# Mutating a nanobody against a DUF3630 domain protein

The starting design is a 120-residue nanobody (VHH) that the model cannot place with confidence on its target, a DUF3630 domain-containing protein from Alteromonadaceae. Nothing here is measured in an assay: all structures and effects on binding are computed.

Target sequence: MQQLTAEALKQQASRQDELILLAFPLPDTPARANQFANRLGVVLDAVPQPPEWGADRMQVIYSAGELRFLLCIEWLCDAMWLEPAGGAASNTDTLWQHISSK

Starting nanobody: DVQLVESGGGLVQAGGSLGLSCAASGTLFPIFREGWYRQAPGKQREMVATSTIRGGPDYADSAKGRFTISRDNAKNTVYLQMNSLKPEDTAVYYCNYLDPDRGGNLNDYWGQGTQVTVSS

The two are predicted to dock like this:
Amino acid sequence: MQQLTAEALKQQASRQDELILLAFPLPDTPARANQFANRLGVVLDAVPQPPEWGADRMQVIYSAGELRFLLCIEWLCDAMWLEPAGGAASNTDTLWQHISSK
Amino acid sequence: DVQLVESGGGLVQAGGSLGLSCAASGTLFPIFREGWYRQAPGKQREMVATSTIRGGPDYADSAKGRFTISRDNAKNTVYLQMNSLKPEDTAVYYCNYLDPDRGGNLNDYWGQGTQVTVSS
């Protein structure tokens, strides 16, 4: 996997309904998934919480000031996306603006 | 709750074409995985085609080059275009949506099936 940059993130991100889809190849090991999640935090100036794992899914909660959002990877659906994680300041528009500002 | 409605099945001569569709009603999380499966009498259900919102469809060897899966996100509808049909394509065709929810569950939805019969 190439190193994640702000430029690559903006190129690979697109809005779909209330989600921001990420077109990156899915990490093929838990270690690579964790590496992607940590690197995303650096790119977005956001602090990750420890990942939560399901059978075929990983979720990571981030905080960037008042903004809270999730990274979700779902391997059976071949999908990677960001979504807002609640709170009055956290919606798809705010998340999109945060991504776009980097 | 999600309901799937297949259409487009029927009787066709070998070499002909059919277009199947599968419309979803209800609330879907938009990152579902769609699939078309088929089951001939006395045989196990087999994958024909799968795809995701990212594209890059995957086909069974028997379908490659003849069948095309596609998705219309605005209509929550998935299609299977079947060309150059052969008698061995005769089966009941099922659509499948695998839908992750925000609670971490995977919801596995199936249609009731549509009969495709290919005559010699």

Numbering runs sequentially along each chain and follows no antibody scheme. Each mutant is made from the best design so far and compared with it.

## R54→L

With R54→L, the binder is predicted to bind the target less readily. This CDR2 position trades a positive charge for a hydrophobic side chain, but neither version docks convincingly, so contacts cannot explain the drop. R54 stays.

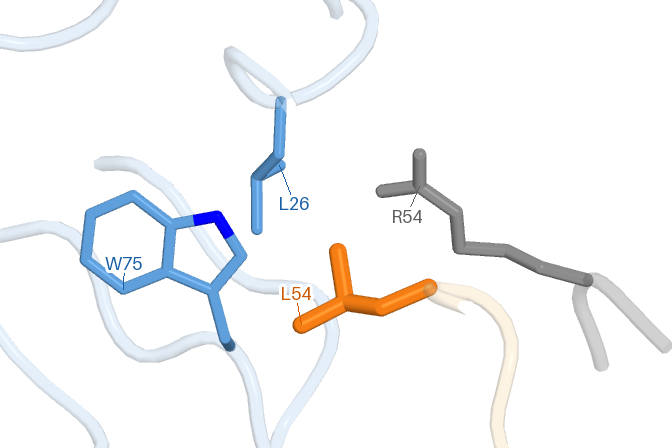
R54→L near target L26 and W75, with the old binder laid onto the new pose, the old side chain gray, the new one orange and target residues blue. The close-ups each come from a single predicted structure, whose polar contacts are dashed; the discussion ignores those that don't recur across predictions.

## G56→R

Incorporating G56→R is expected to boost affinity. The binder now takes a defined pose, in which the new CDR2 arginine forms a salt bridge with target D78. Glycine has no side chain to offer that carboxylate, so the charge pair plausibly helps anchor the loop. R56 is carried forward.

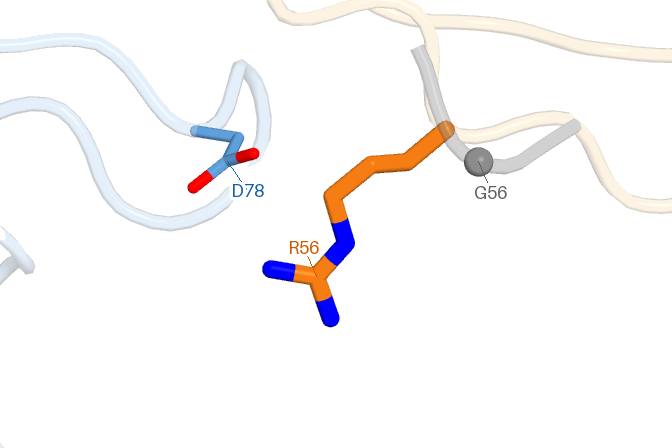
G56→R beside target D78, with the old binder laid onto the new pose.

## D99→T

The predicted binding outlook for D99→T is positive. Neither residue at this CDR3 position keeps a contact with the target, so the benefit seems indirect. Binder F32 gains packing against target L21 and binder L98 against C77, while binder T52 gains a hydrogen bond to D78. In exchange, binder P30 leaves target L19, P100 leaves W81, and the D101 backbone loses its hydrogen bond to R57. T99 is kept.

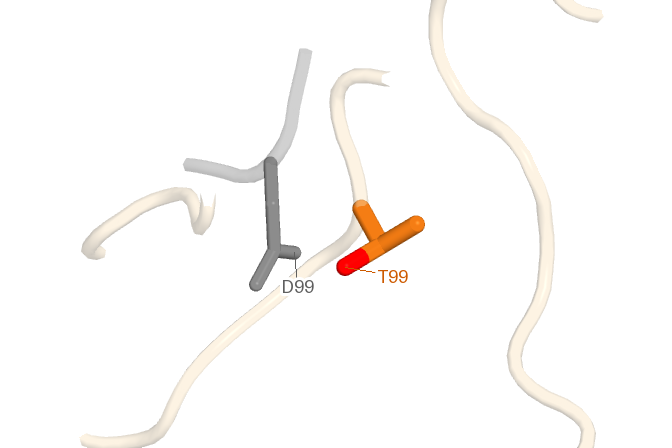
D99→T, with no target residue close enough to draw.

## P30→F

For P30→F, computed binding deteriorates sharply. The CDR1 proline rests against target Q16, whereas the mutant has no reliable pose. A bulky ring, or the loss of proline's backbone constraint, may not suit the loop in its present surroundings. The mutant is dropped.

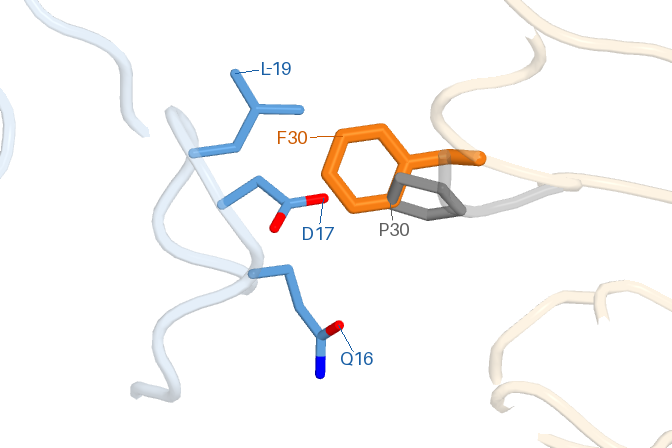
P30→F near target Q16, D17 and L19.

## T52→N

Relative to the best design so far, T52→N makes a poorer predicted binder. In CDR2, T52 lies against target C77 and D78 and hydrogen-bonds to D78. Asparagine keeps only the C77 contact, and binder L98 slips off C77. New contacts from binder P30 to target L19 and N105 to R57 apparently do not compensate. T52 stays.

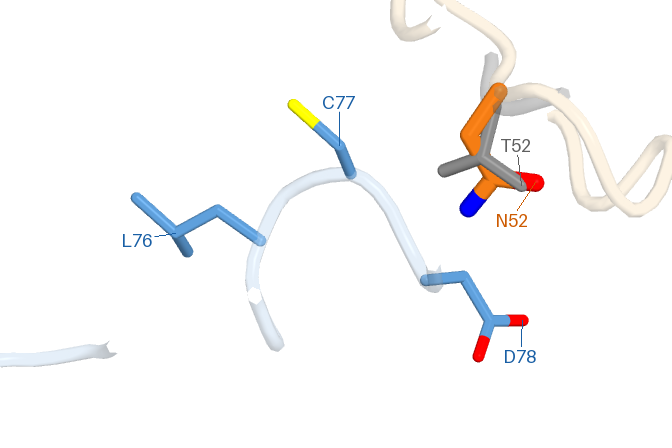
T52→N beside target L76, C77 and D78.

## L106→I

With L106→I, the binder is predicted to bind about as before. The CDR3 leucine sits against target E74, and isoleucine touches C77 as well. The two isomers seem to fill this spot similarly well, and L106 is retained.

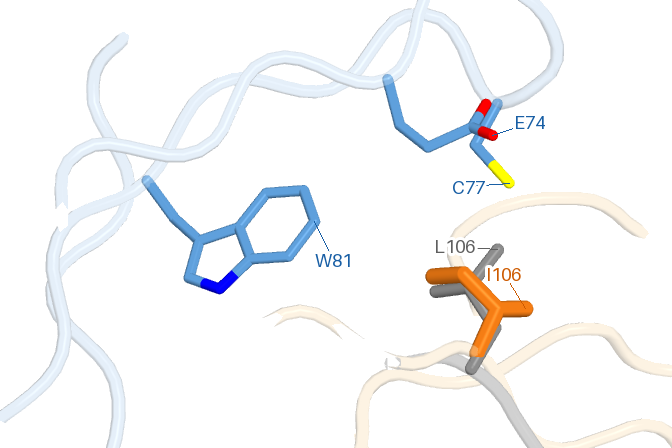
L106→I near target E74, C77 and W81.

## F29→S + P30→F

Incorporating F29→S + P30→F is expected to reduce affinity greatly. Beforehand, F29 in CDR1 grazes target D17 and P30 meets Q16. Afterwards, the binder cannot be placed with confidence. This resembles P30→F alone, so serine at 29 offers no rescue, and neither mutation is kept.

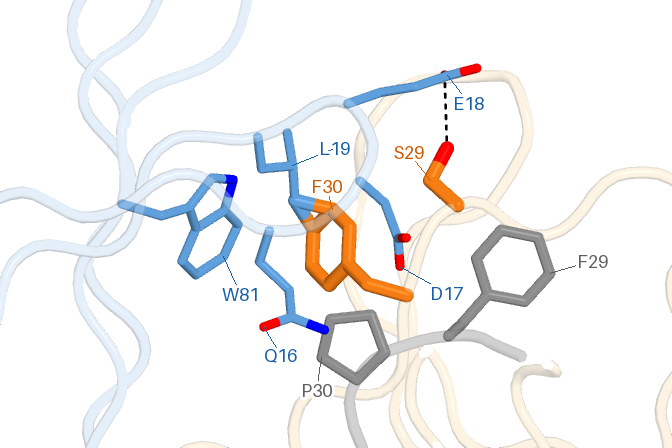
F29→S + P30→F near target Q16, D17, E18, L19 and W81.

## R33→S + R56→S

The predicted outlook for R33→S + R56→S is strongly negative. R33 in CDR1 hydrogen-bonds to the backbone of target L76 and lies along L76 and C77, while binder R56 pairs with D78. With serines, which are probably too short to reach these partners, the pose becomes uncertain. The damage cannot be assigned to either mutation alone, and both arginines stay.

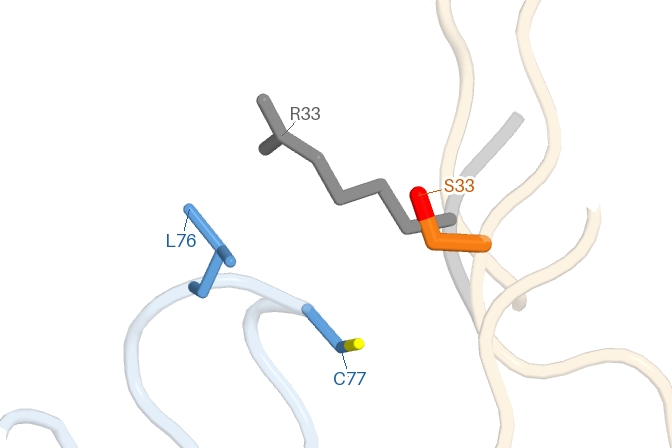
R33→S beside target L76 and C77.

## F32→V + R102→K

For F32→V + R102→K, modelled binding deteriorates severely. F32 in CDR1 covers a hydrophobic patch of target L19, L21, C77, A79 and W81, while R102 in CDR3 only brushes E83. The mutant has no dependable pose. Losing the aromatic ring is the likelier cause, although no mutant isolates it. Both mutations are discarded.

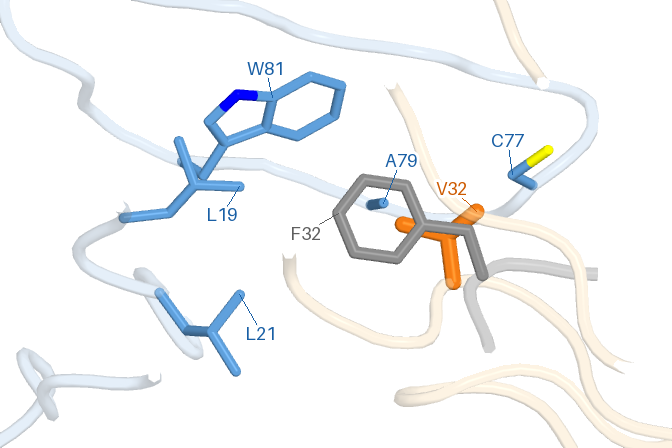
F32→V among target L19, L21, C77, A79 and W81.

## D101→Y

Relative to the best design so far, D101→Y makes a better predicted binder. Either residue at this CDR3 position only skims target E83, but tyrosine removes a negative charge near that glutamate, which may help. Elsewhere, binder P30 regains target L19, and binder I53 forms a backbone-to-backbone hydrogen bond with C77. Y101 is carried forward.

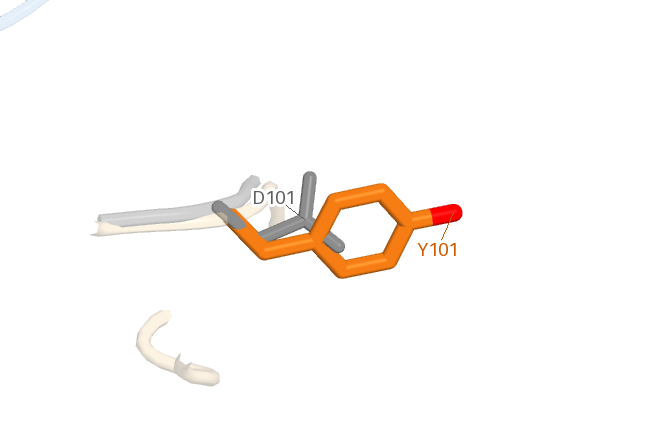
D101→Y, with no target residue close enough to draw.

## R56→I

With R56→I, the binder is predicted to bind less readily. Arginine both leans on target D78 and forms a salt bridge with it, while isoleucine hardly reaches it. The hydrogen bond from binder T52 to D78 also disappears. Taken with the glycine result, this suggests that position 56 benefits from length and positive charge. R56 stays.

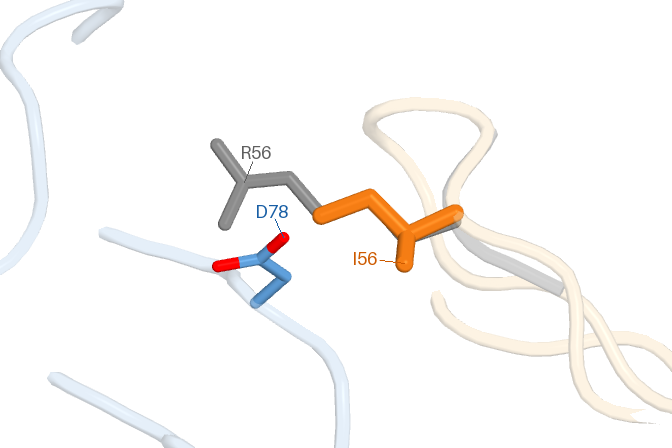
R56→I beside target D78.

## F29→L + P30→F

Incorporating F29→L + P30→F is expected to boost affinity. Binder L29 gives up the faint contact F29 has with target D17. Where P30 touches target Q16 and L19, F30 lies against Q16 and L21, and binder R33 gains packing on L76.

The ring plausibly adds hydrophobic cover, yet it fares badly in both earlier mutants. Leucine at 29, the Y101 now present, or both may be what accommodates it. Both mutations are kept.

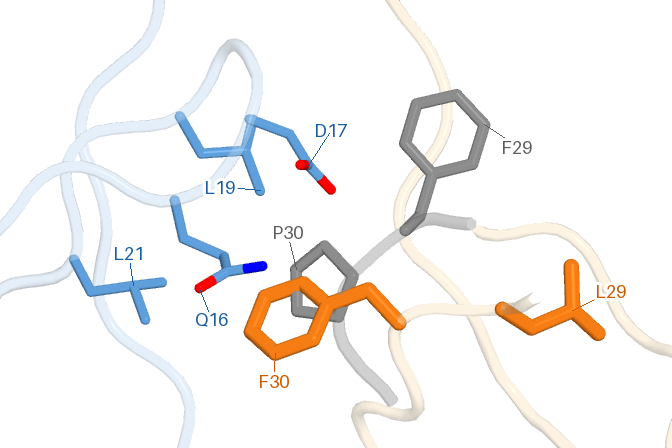
F29→L + P30→F near target Q16, D17, L19 and L21.

## Y101→D

The predicted outlook for the reversion Y101→D is strongly negative. Tyrosine has only marginal contact with target E83, yet restoring aspartate leaves no trustworthy pose. So light a contact cannot explain the size of the loss. Charge repulsion may contribute, and every mutant combining F30 with D101 has docked poorly, which hints that F30 depends on position 101. Y101 stays.

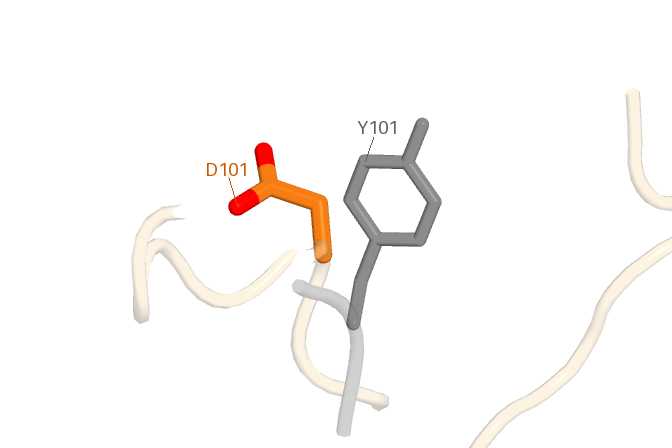
Y101→D, with no target residue close enough to draw.

## G103→D

For G103→D, computed binding deteriorates. The CDR3 backbone still hydrogen-bonds to target E83, but the new carboxylate sits close to that glutamate and probably repels it. The backbone bond between binder I53 and target C77 is lost too. G103 stays.

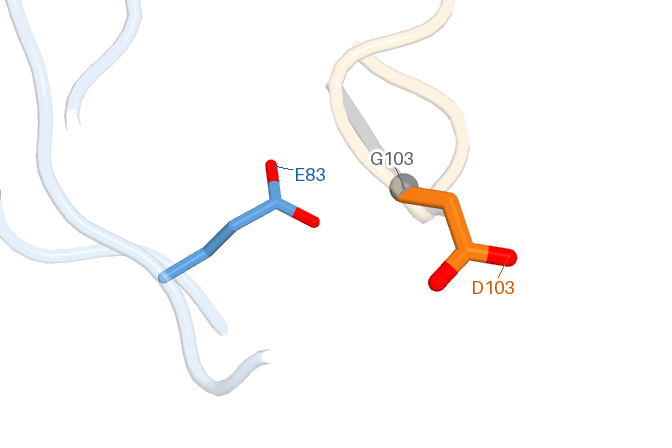
G103→D beside target E83.

## L29→S + L106→I

Relative to the best design so far, L29→S + L106→I makes a poorer predicted binder. Unlike L29, S29 hydrogen-bonds to target D17, and I106 again adds C77 to its E74 contact. Binder R54 gains a salt bridge to D78, and L98 reaches L76. However, binder F32 loses target L19, and R33 and T52 lose their packing on C77.

Those losses seem to outweigh the gains. Since L106→I alone is neutral in an earlier background, suspicion falls on the serine. Neither mutation is kept.

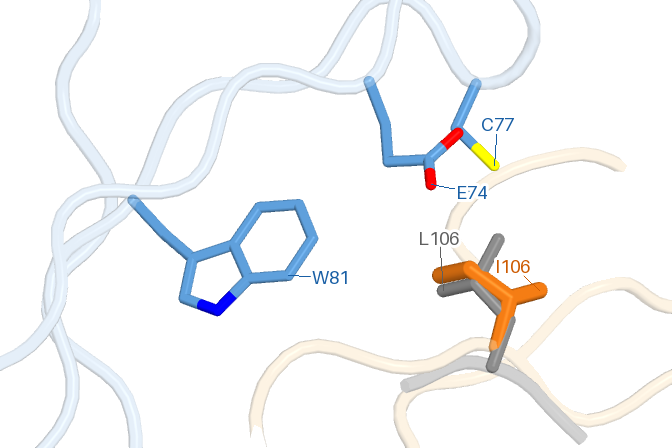
L106→I near target E74, C77 and W81.

## R54→K

With R54→K, the binder is predicted to bind less readily. Arginine hydrogen-bonds to the backbone of target L22, A23, F24 and D78. Lysine still lies against D78 and adds a salt bridge, but of those backbone bonds it keeps only the one to F24. Binder T52 and I53 also lose their hydrogen bonds to target D78 and C77. Charge alone apparently cannot replace arginine's spread of donors, so R54 stays.

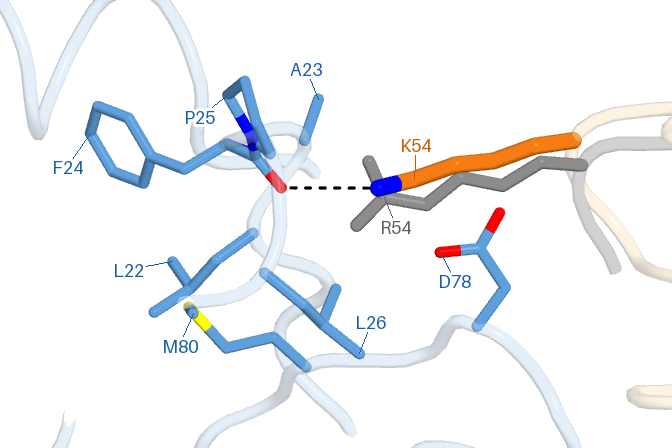
R54→K among target L22, A23, F24, P25, L26, D78 and M80.

## L29→S + I53→F

Incorporating L29→S + I53→F is expected to reduce affinity. S29 just grazes target D17, where L29 has no lasting contact. In CDR2, I53 pairs its backbone with target C77 and nestles against D78 and A79, but F53 retains only A79. Binder T52 loses its hydrogen bond to D78, although R54 gains a salt bridge there. The larger ring may displace the loop, but the serine could share the blame. Both are dropped.

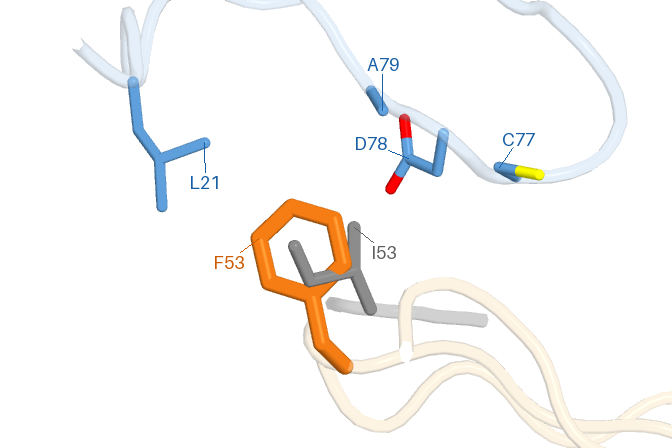
I53→F near target L21, C77, D78 and A79.

## The final design

The best design overall carries F29→L + P30→F + G56→R + D99→T + D101→Y. It is predicted to bind far better than the starting nanobody, and its interface is modelled with confidence.

Final sequence: DVQLVESGGGLVQAGGSLGLSCAASGTLLFIFREGWYRQAPGKQREMVATSTIRGRPDYADSAKGRFTISRDNAKNTVYLQMNSLKPEDTAVYYCNYLTPYRGGNLNDYWGQGTQVTVSS

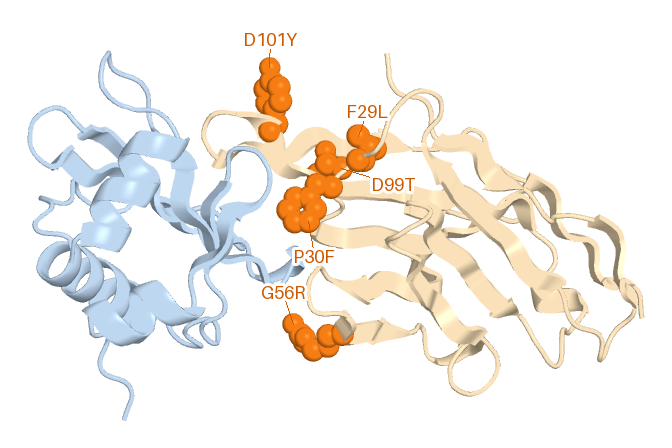
The final complex, with the target pale blue, the binder pale orange and the side chains that differ from the start as orange spheres.

## What this target wants from a binder

The predictions favor a CDR2 built around target C77, D78 and A79. That means threonine at binder position 52 to hydrogen-bond to D78, isoleucine at 53 with its backbone paired to C77, and arginine at 56 for the salt bridge. Position 54 also does best with arginine, which bonds to the target backbone from L22 to F24.

In CDR1, they favor an aromatic ring at 32 over target L19, C77, A79 and W81, and arginine at 33 along L76 and C77, though both rest on double mutants. Phenylalanine at 30 covers target Q16 and L21, but is favored only in a design that also has binder L29 and Y101.

In CDR3, nonpolar side chains supply the packing: binder L98 on target C77, P100 on L19, and leucine or isoleucine at 106 on E74. The backbones of binder G103 and G104 hydrogen-bond to target E83, with G104 also reaching Q59.

The predictions disfavor aspartate at binder positions 99, 101 and 103, shorter replacements for the interface arginines, and mutations that cost T52 its bond to target D78. They also argue against judging a mutation by one new contact, since several mutants gain a hydrogen bond or salt bridge and still lose predicted affinity.